Researcher: The surface this nanobody covers is a stretch of loops and neighbouring helices on the cytochrome subunit of sulfide dehydrogenase from Pseudomonadota.

The target sequence is: MREPSRLRPLAIAALLAGPCASAPAADAARAQEIVQGKCFICHGADGESSSPVFPRLAGQHAAYVARQLADYQSGRRKSDTMRPMVDDLSADDFVALGRYFESRTPLAHPQPDGELAQVGRFIFERGNPYSGIPSCASCHGRNGHGTDTLPRLAGQHAQYIESQLKKFNSRERTNDNAVMHSVASKLTELETKAVSAYISGMK

The starting nanobody is: QVQLQESGGGLVQAGGSLRLSCAASGSISTFDTAGWYRQAPGKQREFVAISRGDRSNYAGSVKGRFTISRDNAKNTVYLQMNSLEPEDTAVYYCNVSIRRRNYWGQGTQVTVSA

Structure prediction before any mutation:
């Protein structure tokens, strides 16, 4: 005599909802614990890395952050620095960290004034039809805010952007479905520096 | 304006040690971060060590051999490099961040002979 379990699609739903409906405060507390223990040294607790070689994470898309952490853990994205930071984290931790950094408000950063940034603006908005470079804006948005699957670029450190473009070109970084390799391989050194400078001052 | 002066580089045999210094001119107001980076010929500049507050972190290739420290009274950042290997040969740069502005040193050459 079990009962009312014929009525209990509700009980099954309640059981499924219970564990999966962990309080958002518990996820946030777990993410904050991880950030205070590991992430903040390089990225800042506010996601506003002050070192030009570590990316700013404030306002970065949650799914992108979670995917990069998983890719570091699996070795799909290589980093001697990040791999040890994520080896002991769970997939749920990656989701929580993604939400944590997405919820941070990006700060405004100085807009570059020089000719280099003007060349960078042209490449970002129009690409280079002579070399076959598509506009960066066509995928990452005119303001560089990305999409739910493509990263926000706006306000990112120029040195980080330049480094990642070079790594996509050399295939040191390959977690891009070959898309960023195709773009980066057509950029000259000057164009790489120029677009990186422009991106760093985008809002 | 902040300026950085690096010192302590040079030639050393494998297995040896060096201590790099990076002195910042300015007040003892807080660094957000202080760090060391290096660039070998034909390679991109890579991370070596970072300090923020009382916490530090290292690139995997130097962890356990190198130690970053700082002396706030002297506005100076150090990198103690032990058990040096030929692969550590590079120009070493310090970087500090103060009020969200980054400052780089000019670099000091470290050469490790076999």
């Amino acid at each position: 005599m079990r009962e009312p379990s014929r009525l209990r699609p509700l009980a099954i739903a309640a059981l499924l909802a219970g564990p999966c409906a962990s309080a958002p405060a518990a996820d946030a507390a777990r993410a904050q614990e991880i950030v205070q223990g590991k992430c903040f040294i390089c990225h800042g607790a506010d996601g506003e890395s002050s070192s030009p070689v570590f990316p700013r994470l404030a306002g970065q898309h949650a799914a992108y952050v979670a995917r990069q952490l998983a890719d570091y853990q699996s070795g799909r994205r290589k980093s001697d620095t990040m791999r040890p930071m994520v080896d002991d984290l769970s997939a749920d931790d990656f989701v929580a960290l993604g939400r944590y950094f997405e919820s941070r408000t990006p700060l405004a950063h100085p807009q570059p004034d020089g000719e280099l940034a003007q060349v960078g603006r042209f490449i970002f908005e129009r690409g280079n039809p002579y070399s076959g470079i598509p506009s960066c804006a066509s995928c990452h948005g005119r303001n560089g805010h990305g999409t739910d699957t493509l990263p926000r670029l706006a306000g990112q450190h120029a040195q980080y952007i330049e480094s990642q473009l070079k790594k996509f070109n050399s295939r040191e970084r390959t977690n891009d479905n070959a898309v960023m390799h195709s773009v980066a391989s057509k950029l000259t050194e000057l164009e790489t520096k120029a677009v990186s400078a422009y991106i760093s001052g985008m809002k | 304006q902040v300026q950085l002066q690096e010192s302590g580089g040079g030639l050393v045999q494998a297995g040896g040690s060096l201590r790099l210094s990076c002195a910042a001119s300015g007040s003892i107001s807080t660094f957000d971060t202080a760090g060391w980076y290096r660039q070998a010929p034909g390679k991109q500049r890579e991370f070596v060590a970072i300090s923020r507050g009382d916490r530090s972190n290292y690139a995997g290739s130097v962890k356990g051999r190198f130690t970053i420290s700082r002396d706030n009274a002297k506005n100076t950042v150090y990198l103690q490099m032990n058990s040096l290997e030929p692969e550590d040969t590079a120009v070493y740069y310090c970087n500090v961040s103060i009020r969200r502005r980054n400052y780089w040193g000019q670099g000091t050459q470290v050469t490790v002979s076999a």

How do they meet?

Modeller: The binder's CDR2 lies against target F40 and I41, while CDR1, CDR3 and the framework surround the target loop from S50 to F54. Numbering runs sequentially along each chain, not by an antibody scheme. All structures and binding effects here are computed predictions, not experimental findings.

Researcher: What does T33I/R55L in the binder do?

Modeller: Predicted affinity decreases sharply. T33 donates or accepts a hydrogen bond at target S50, while R55 bonds to the backbone of target Q36 and G37 and rests on F40 and I41. Neither new side chain can hydrogen-bond, but the mutant has no reliable pose to show what matters.

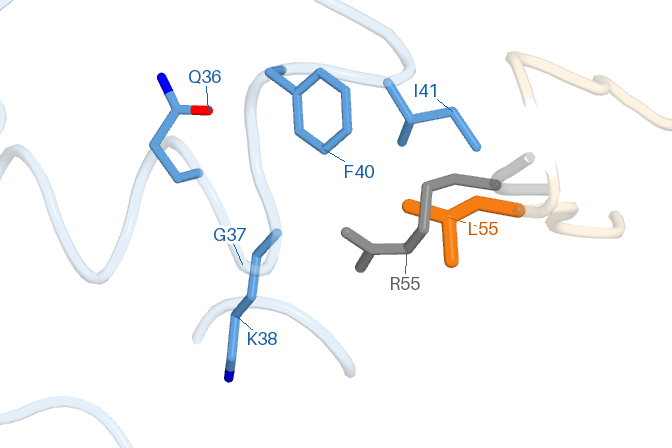
R55L near target Q36, G37, F40 and I41, with the old side chain gray, the new one orange and target residues blue. Here and below, any dashes link polar atoms that lie close in one sampled model; the discussion ignores those that don't recur across predictions.

Researcher: And R52W?

Modeller: The calculation strongly disfavors it. R52 lies against target F40 and I41 and hydrogen-bonds to S50 and the I41 backbone. The mutant cannot be placed confidently; a rigid indole probably fits poorly where a flexible, charged chain sits.

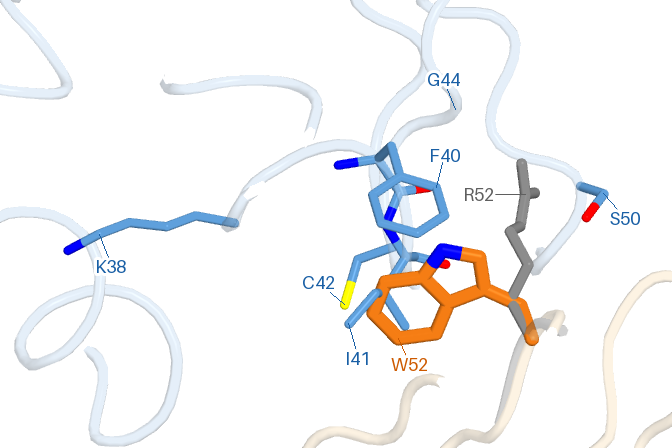
R52W overlaid on the earlier pose, near target F40, I41 and S50.

Researcher: What about R55D/N57D?

Modeller: The modelled interaction gets much weaker, with no dependable pose. N57 only grazes target M85, whereas R55 reaches backbone atoms at Q36 and G37. Two carboxylates may be unwelcome beside this largely nonpolar target patch.

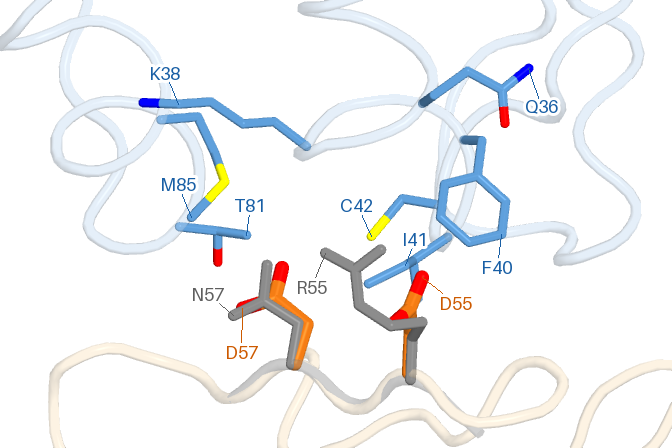
R55D/N57D overlaid on the earlier pose, near target F40, I41 and M85.

Researcher: How does R55D/N95W fare?

Modeller: Predicted affinity falls steeply, and the binding geometry is uncertain. Aspartate lacks the reach of R55, and tryptophan adds bulk where N95 skims target P52. Either swap could be responsible.

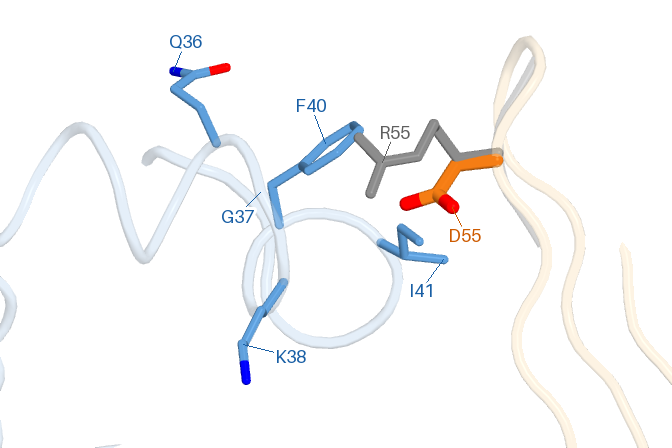
R55D overlaid on the earlier pose, near target Q36, G37, F40 and I41.

Researcher: And T33S/R55S?

Modeller: Predicted affinity is about unchanged, so the start remains the working design. S33 keeps the hydrogen bond to target S50. S55 loses the backbone bonds and most of the packing, but binder I50 and N57 settle against target I41, perhaps compensating. R55 is therefore replaceable in this setting.

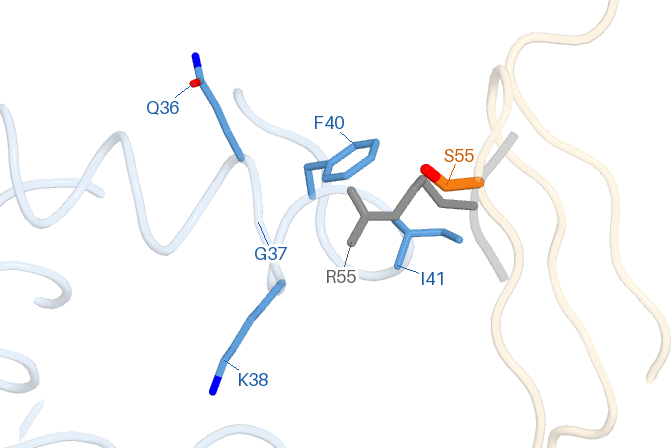
R55S near target Q36, G37, F40 and I41.

Researcher: What does S56G do?

Modeller: The calculation is essentially indifferent, and the swap is not kept. Serine and glycine both merely brush target I41, so there seems little to lose.

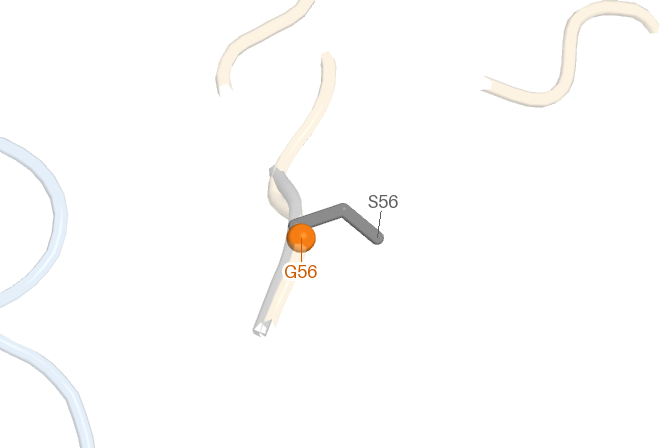
A close-up of S56G in the binder.

Researcher: What about R52T/A59V?

Modeller: It is heavily disfavored by the calculation, and no trustworthy pose emerges. Threonine is probably too short to span target F40, I41 and S50 as R52 does. A59 hardly meets target T81, though an effect of valine cannot be excluded.

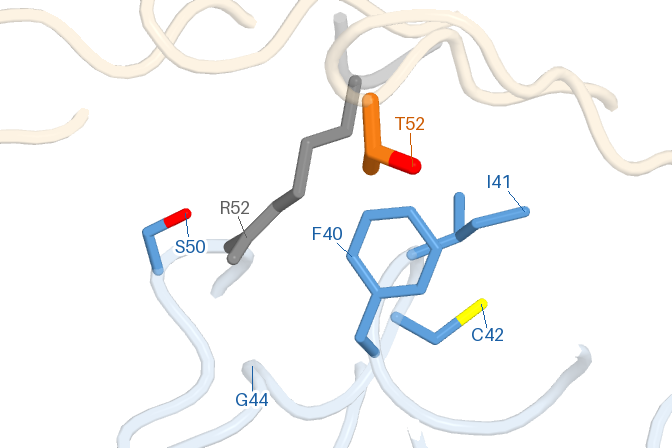
R52T overlaid on the earlier pose, near target F40, I41 and S50.

Researcher: And R52K/G53K?

Modeller: Predicted affinity increases, and this becomes the working design. K52 still lies on target F40 and I41 but lacks arginine's hydrogen bonds, and position 53 has no stable target contact before or after. Binder N95 gains packing against target P52, while binder T33 loses its bond to S50. These contacts do not clearly explain the gain, and neither swap can take sole credit.

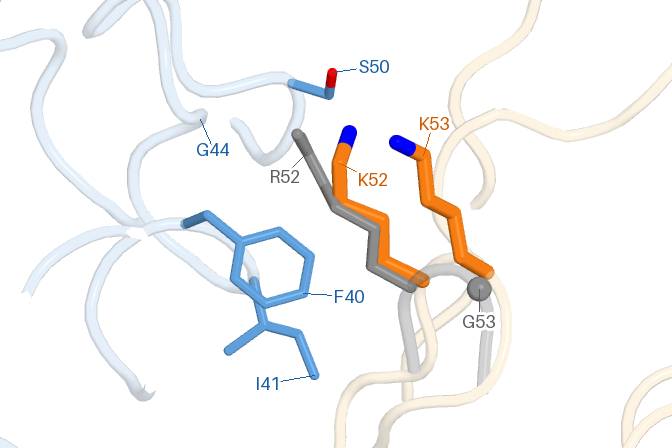
R52K/G53K near target F40, I41 and S50.

Researcher: How about I50V/R55Q?

Modeller: The modelled interaction weakens greatly, leaving no convincing pose. I50 nestles among target I41, C42 and F54, and R55 bonds to the target G37 backbone. Valine may underfill that hydrophobic spot, and glutamine removes a positive charge, but their effects cannot be separated.

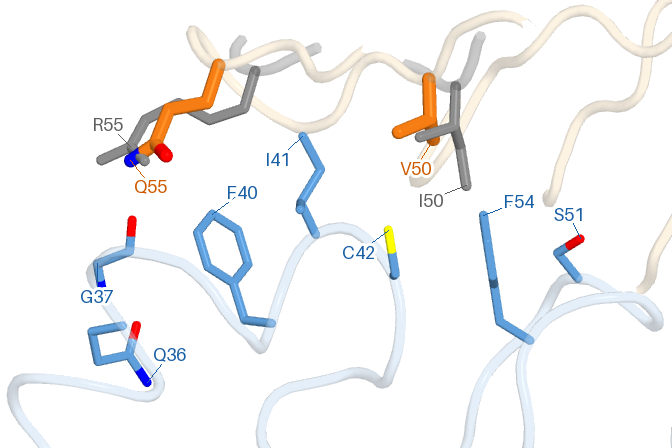
I50V/R55Q near target G37, F40, I41, C42 and F54.

Researcher: What happens with D32L/S56A?

Modeller: Predicted affinity drops a long way. D32 hydrogen-bonds to target S50, which L32 scarcely reaches, although binder T33 regains its own bond there. Position 56 stays marginal to target I41. Losing the polar group at 32 is a plausible cause, though not an isolated one.

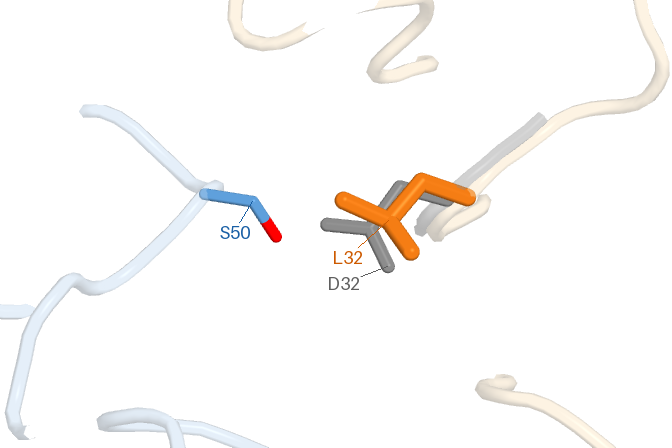
D32L beside target S50.

Researcher: And N102F?

Modeller: The modelled interaction gets stronger, and F102 joins the working design. N102 bonds to the target S50 backbone and touches P52. Phenylalanine gives up that bond but spreads across target S50, S51, P52 and H157, and the broader packing likely outweighs the loss. Around target S50, binder K52 gains a hydrogen bond, D32 loses one and S97 loses its packing.

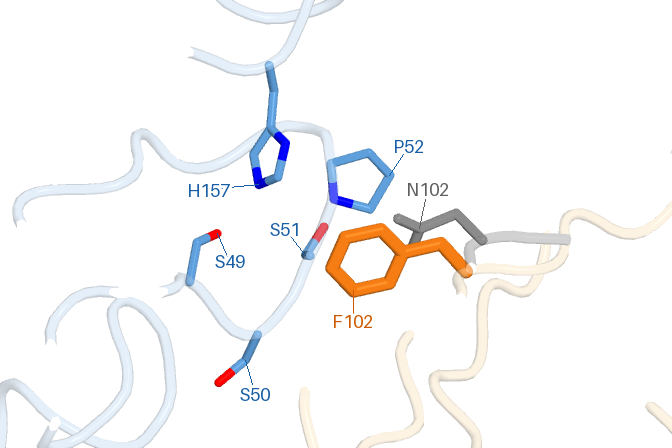
N102F near target S50, S51, P52 and H157.

Researcher: What about S97V/F102N?

Modeller: The calculation disfavors it by a wide margin. V97 sits closer against target S50 than serine does, but N102 trades the ring's packing for a backbone bond to S50. Binder T33, K52 and N95 also lose contacts with that loop. Removing the ring probably contributes, and valine may too.

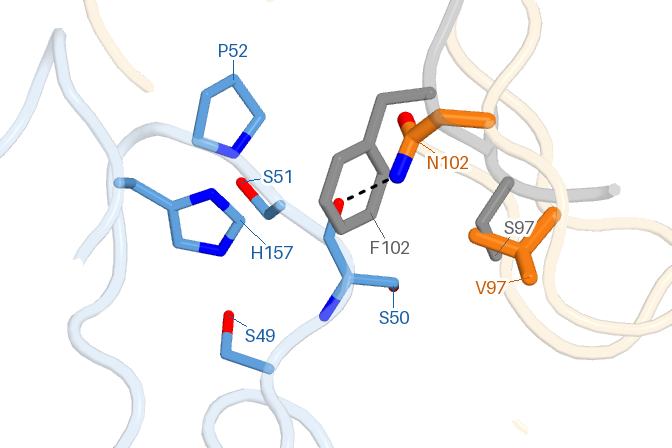
S97V/F102N near target S50, P52 and H157.

Researcher: And S97E?

Modeller: This swap is favored by the calculation and enters the working design. S97 only brushes target S50, and E97 just skims S49 and S50, so the contacts do not explain the improvement.

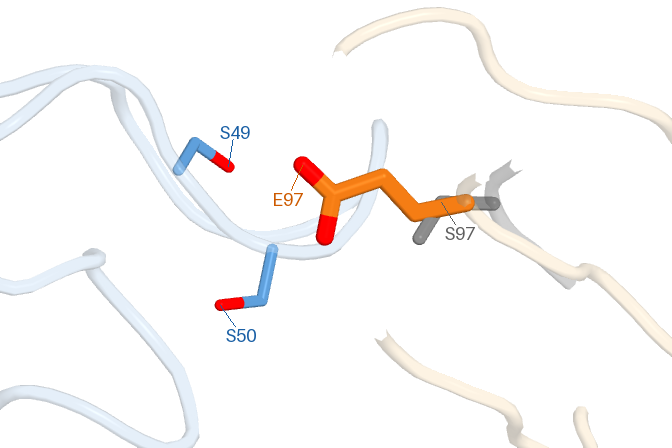
S97E beside target S49 and S50.

Researcher: What does K52R/R100Y do?

Modeller: Predicted affinity decreases greatly, with no secure pose. K52 contacts target F40, I41 and S50, while R100 forms a salt bridge with target D46 and leans on L107. Since the starting design accommodates R52, I suspect tyrosine's inability to form that bridge, but the pair cannot prove it.

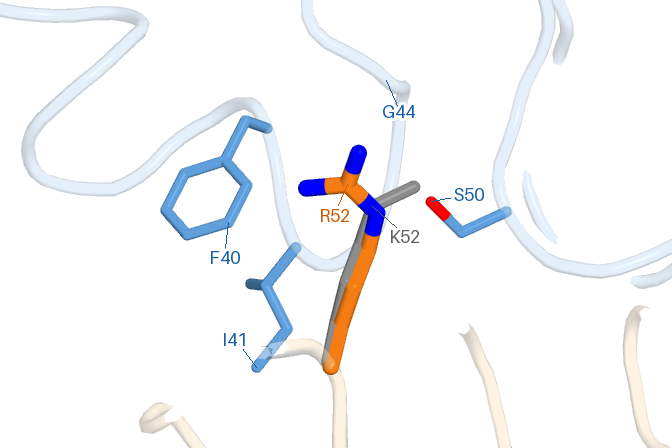
K52R overlaid on the earlier pose, near target F40, I41 and S50.

Researcher: How does I50F/R100N fare?

Modeller: The modelled interaction becomes far weaker, and the mutant's placement is unresolved. Phenylalanine may crowd the space I50 occupies among target I41, C42 and F54, while neutral N100 cannot pair charges with target D46.

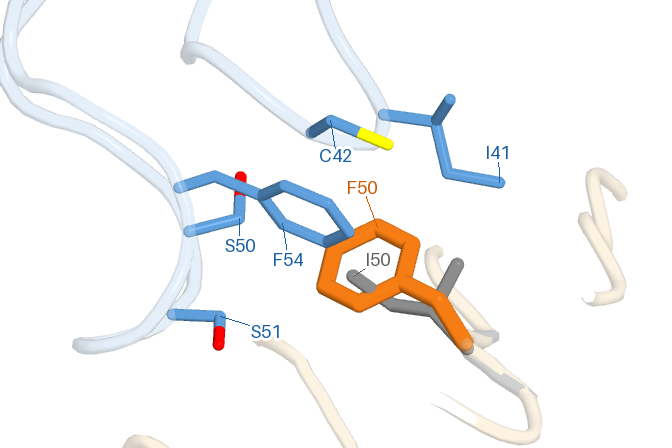
I50F overlaid on the earlier pose, near target I41, C42 and F54.

Researcher: And K52N/R55L?

Modeller: There is a large decrease in predicted affinity. K52 and R55 each cover target F40 and I41, whereas N52 keeps only I41 and L55 only F40. Their hydrogen bonds to target S50 and G37 vanish. Together, these shorter, neutral chains seem to cover the patch poorly.

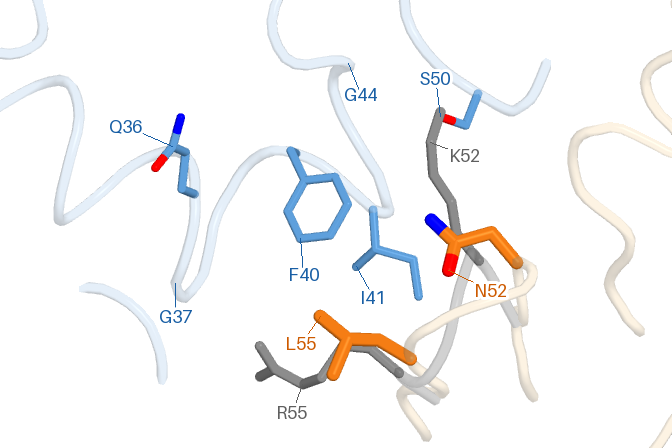
K52N/R55L near target G37, F40, I41 and S50.

Researcher: What about N57E/F102Y?

Modeller: The calculation strongly disfavors it. E57 presses on target I41, which N57 only grazes. Y102 adds backbone bonds to target S49 and S50 and keeps the ring's contacts except S51, but binder T33, K52 and N95 lose contacts with that loop. The hydroxyl may shift the fit, or a charge beside I41 may be costly.

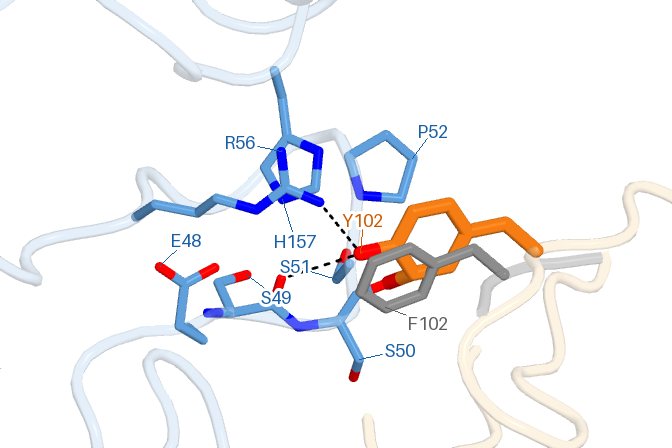
F102Y near target S49, S50, P52 and H157.

Researcher: Which design comes out best overall?

Modeller: The one carrying R52K/G53K/S97E/N102F, with much higher predicted affinity than the start and a confidently modelled interface.

Its sequence is: QVQLQESGGGLVQAGGSLRLSCAASGSISTFDTAGWYRQAPGKQREFVAISKKDRSNYAGSVKGRFTISRDNAKNTVYLQMNSLEPEDTAVYYCNVEIRRRFYWGQGTQVTVSA

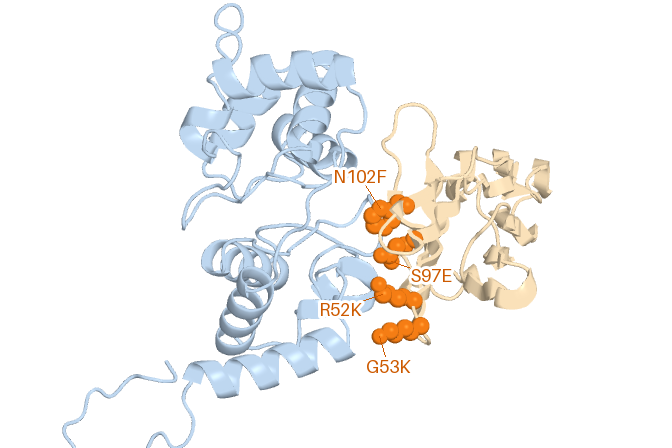
The final complex, with the target pale blue, the binder pale orange and side chains that differ from the start as orange spheres.

Researcher: What does this target want from a binder?

Modeller: The predictions favor phenylalanine at binder 102, over the target's S50 to P52 loop and H157. They also favor glutamate at 97 and the lysine pair at 52 and 53, for less clear reasons. Position 52 appears to need a long, flexible, positive chain across target F40 and I41. R55 shares that patch, though serine is tolerated alongside T33S.

Paired swaps suggest keeping binder I50 against target I41, C42 and F54, a positive residue at binder 100 for target D46, and small polar residues at binder 32 and 33. Framework Y37, Q44, F47 and W104 also carry the interface, but no swap probes them.

The predictions argue against tryptophan or short chains at binder 52 and, more tentatively, against acids at 55 or 57, resizing I50 and tyrosine at 102.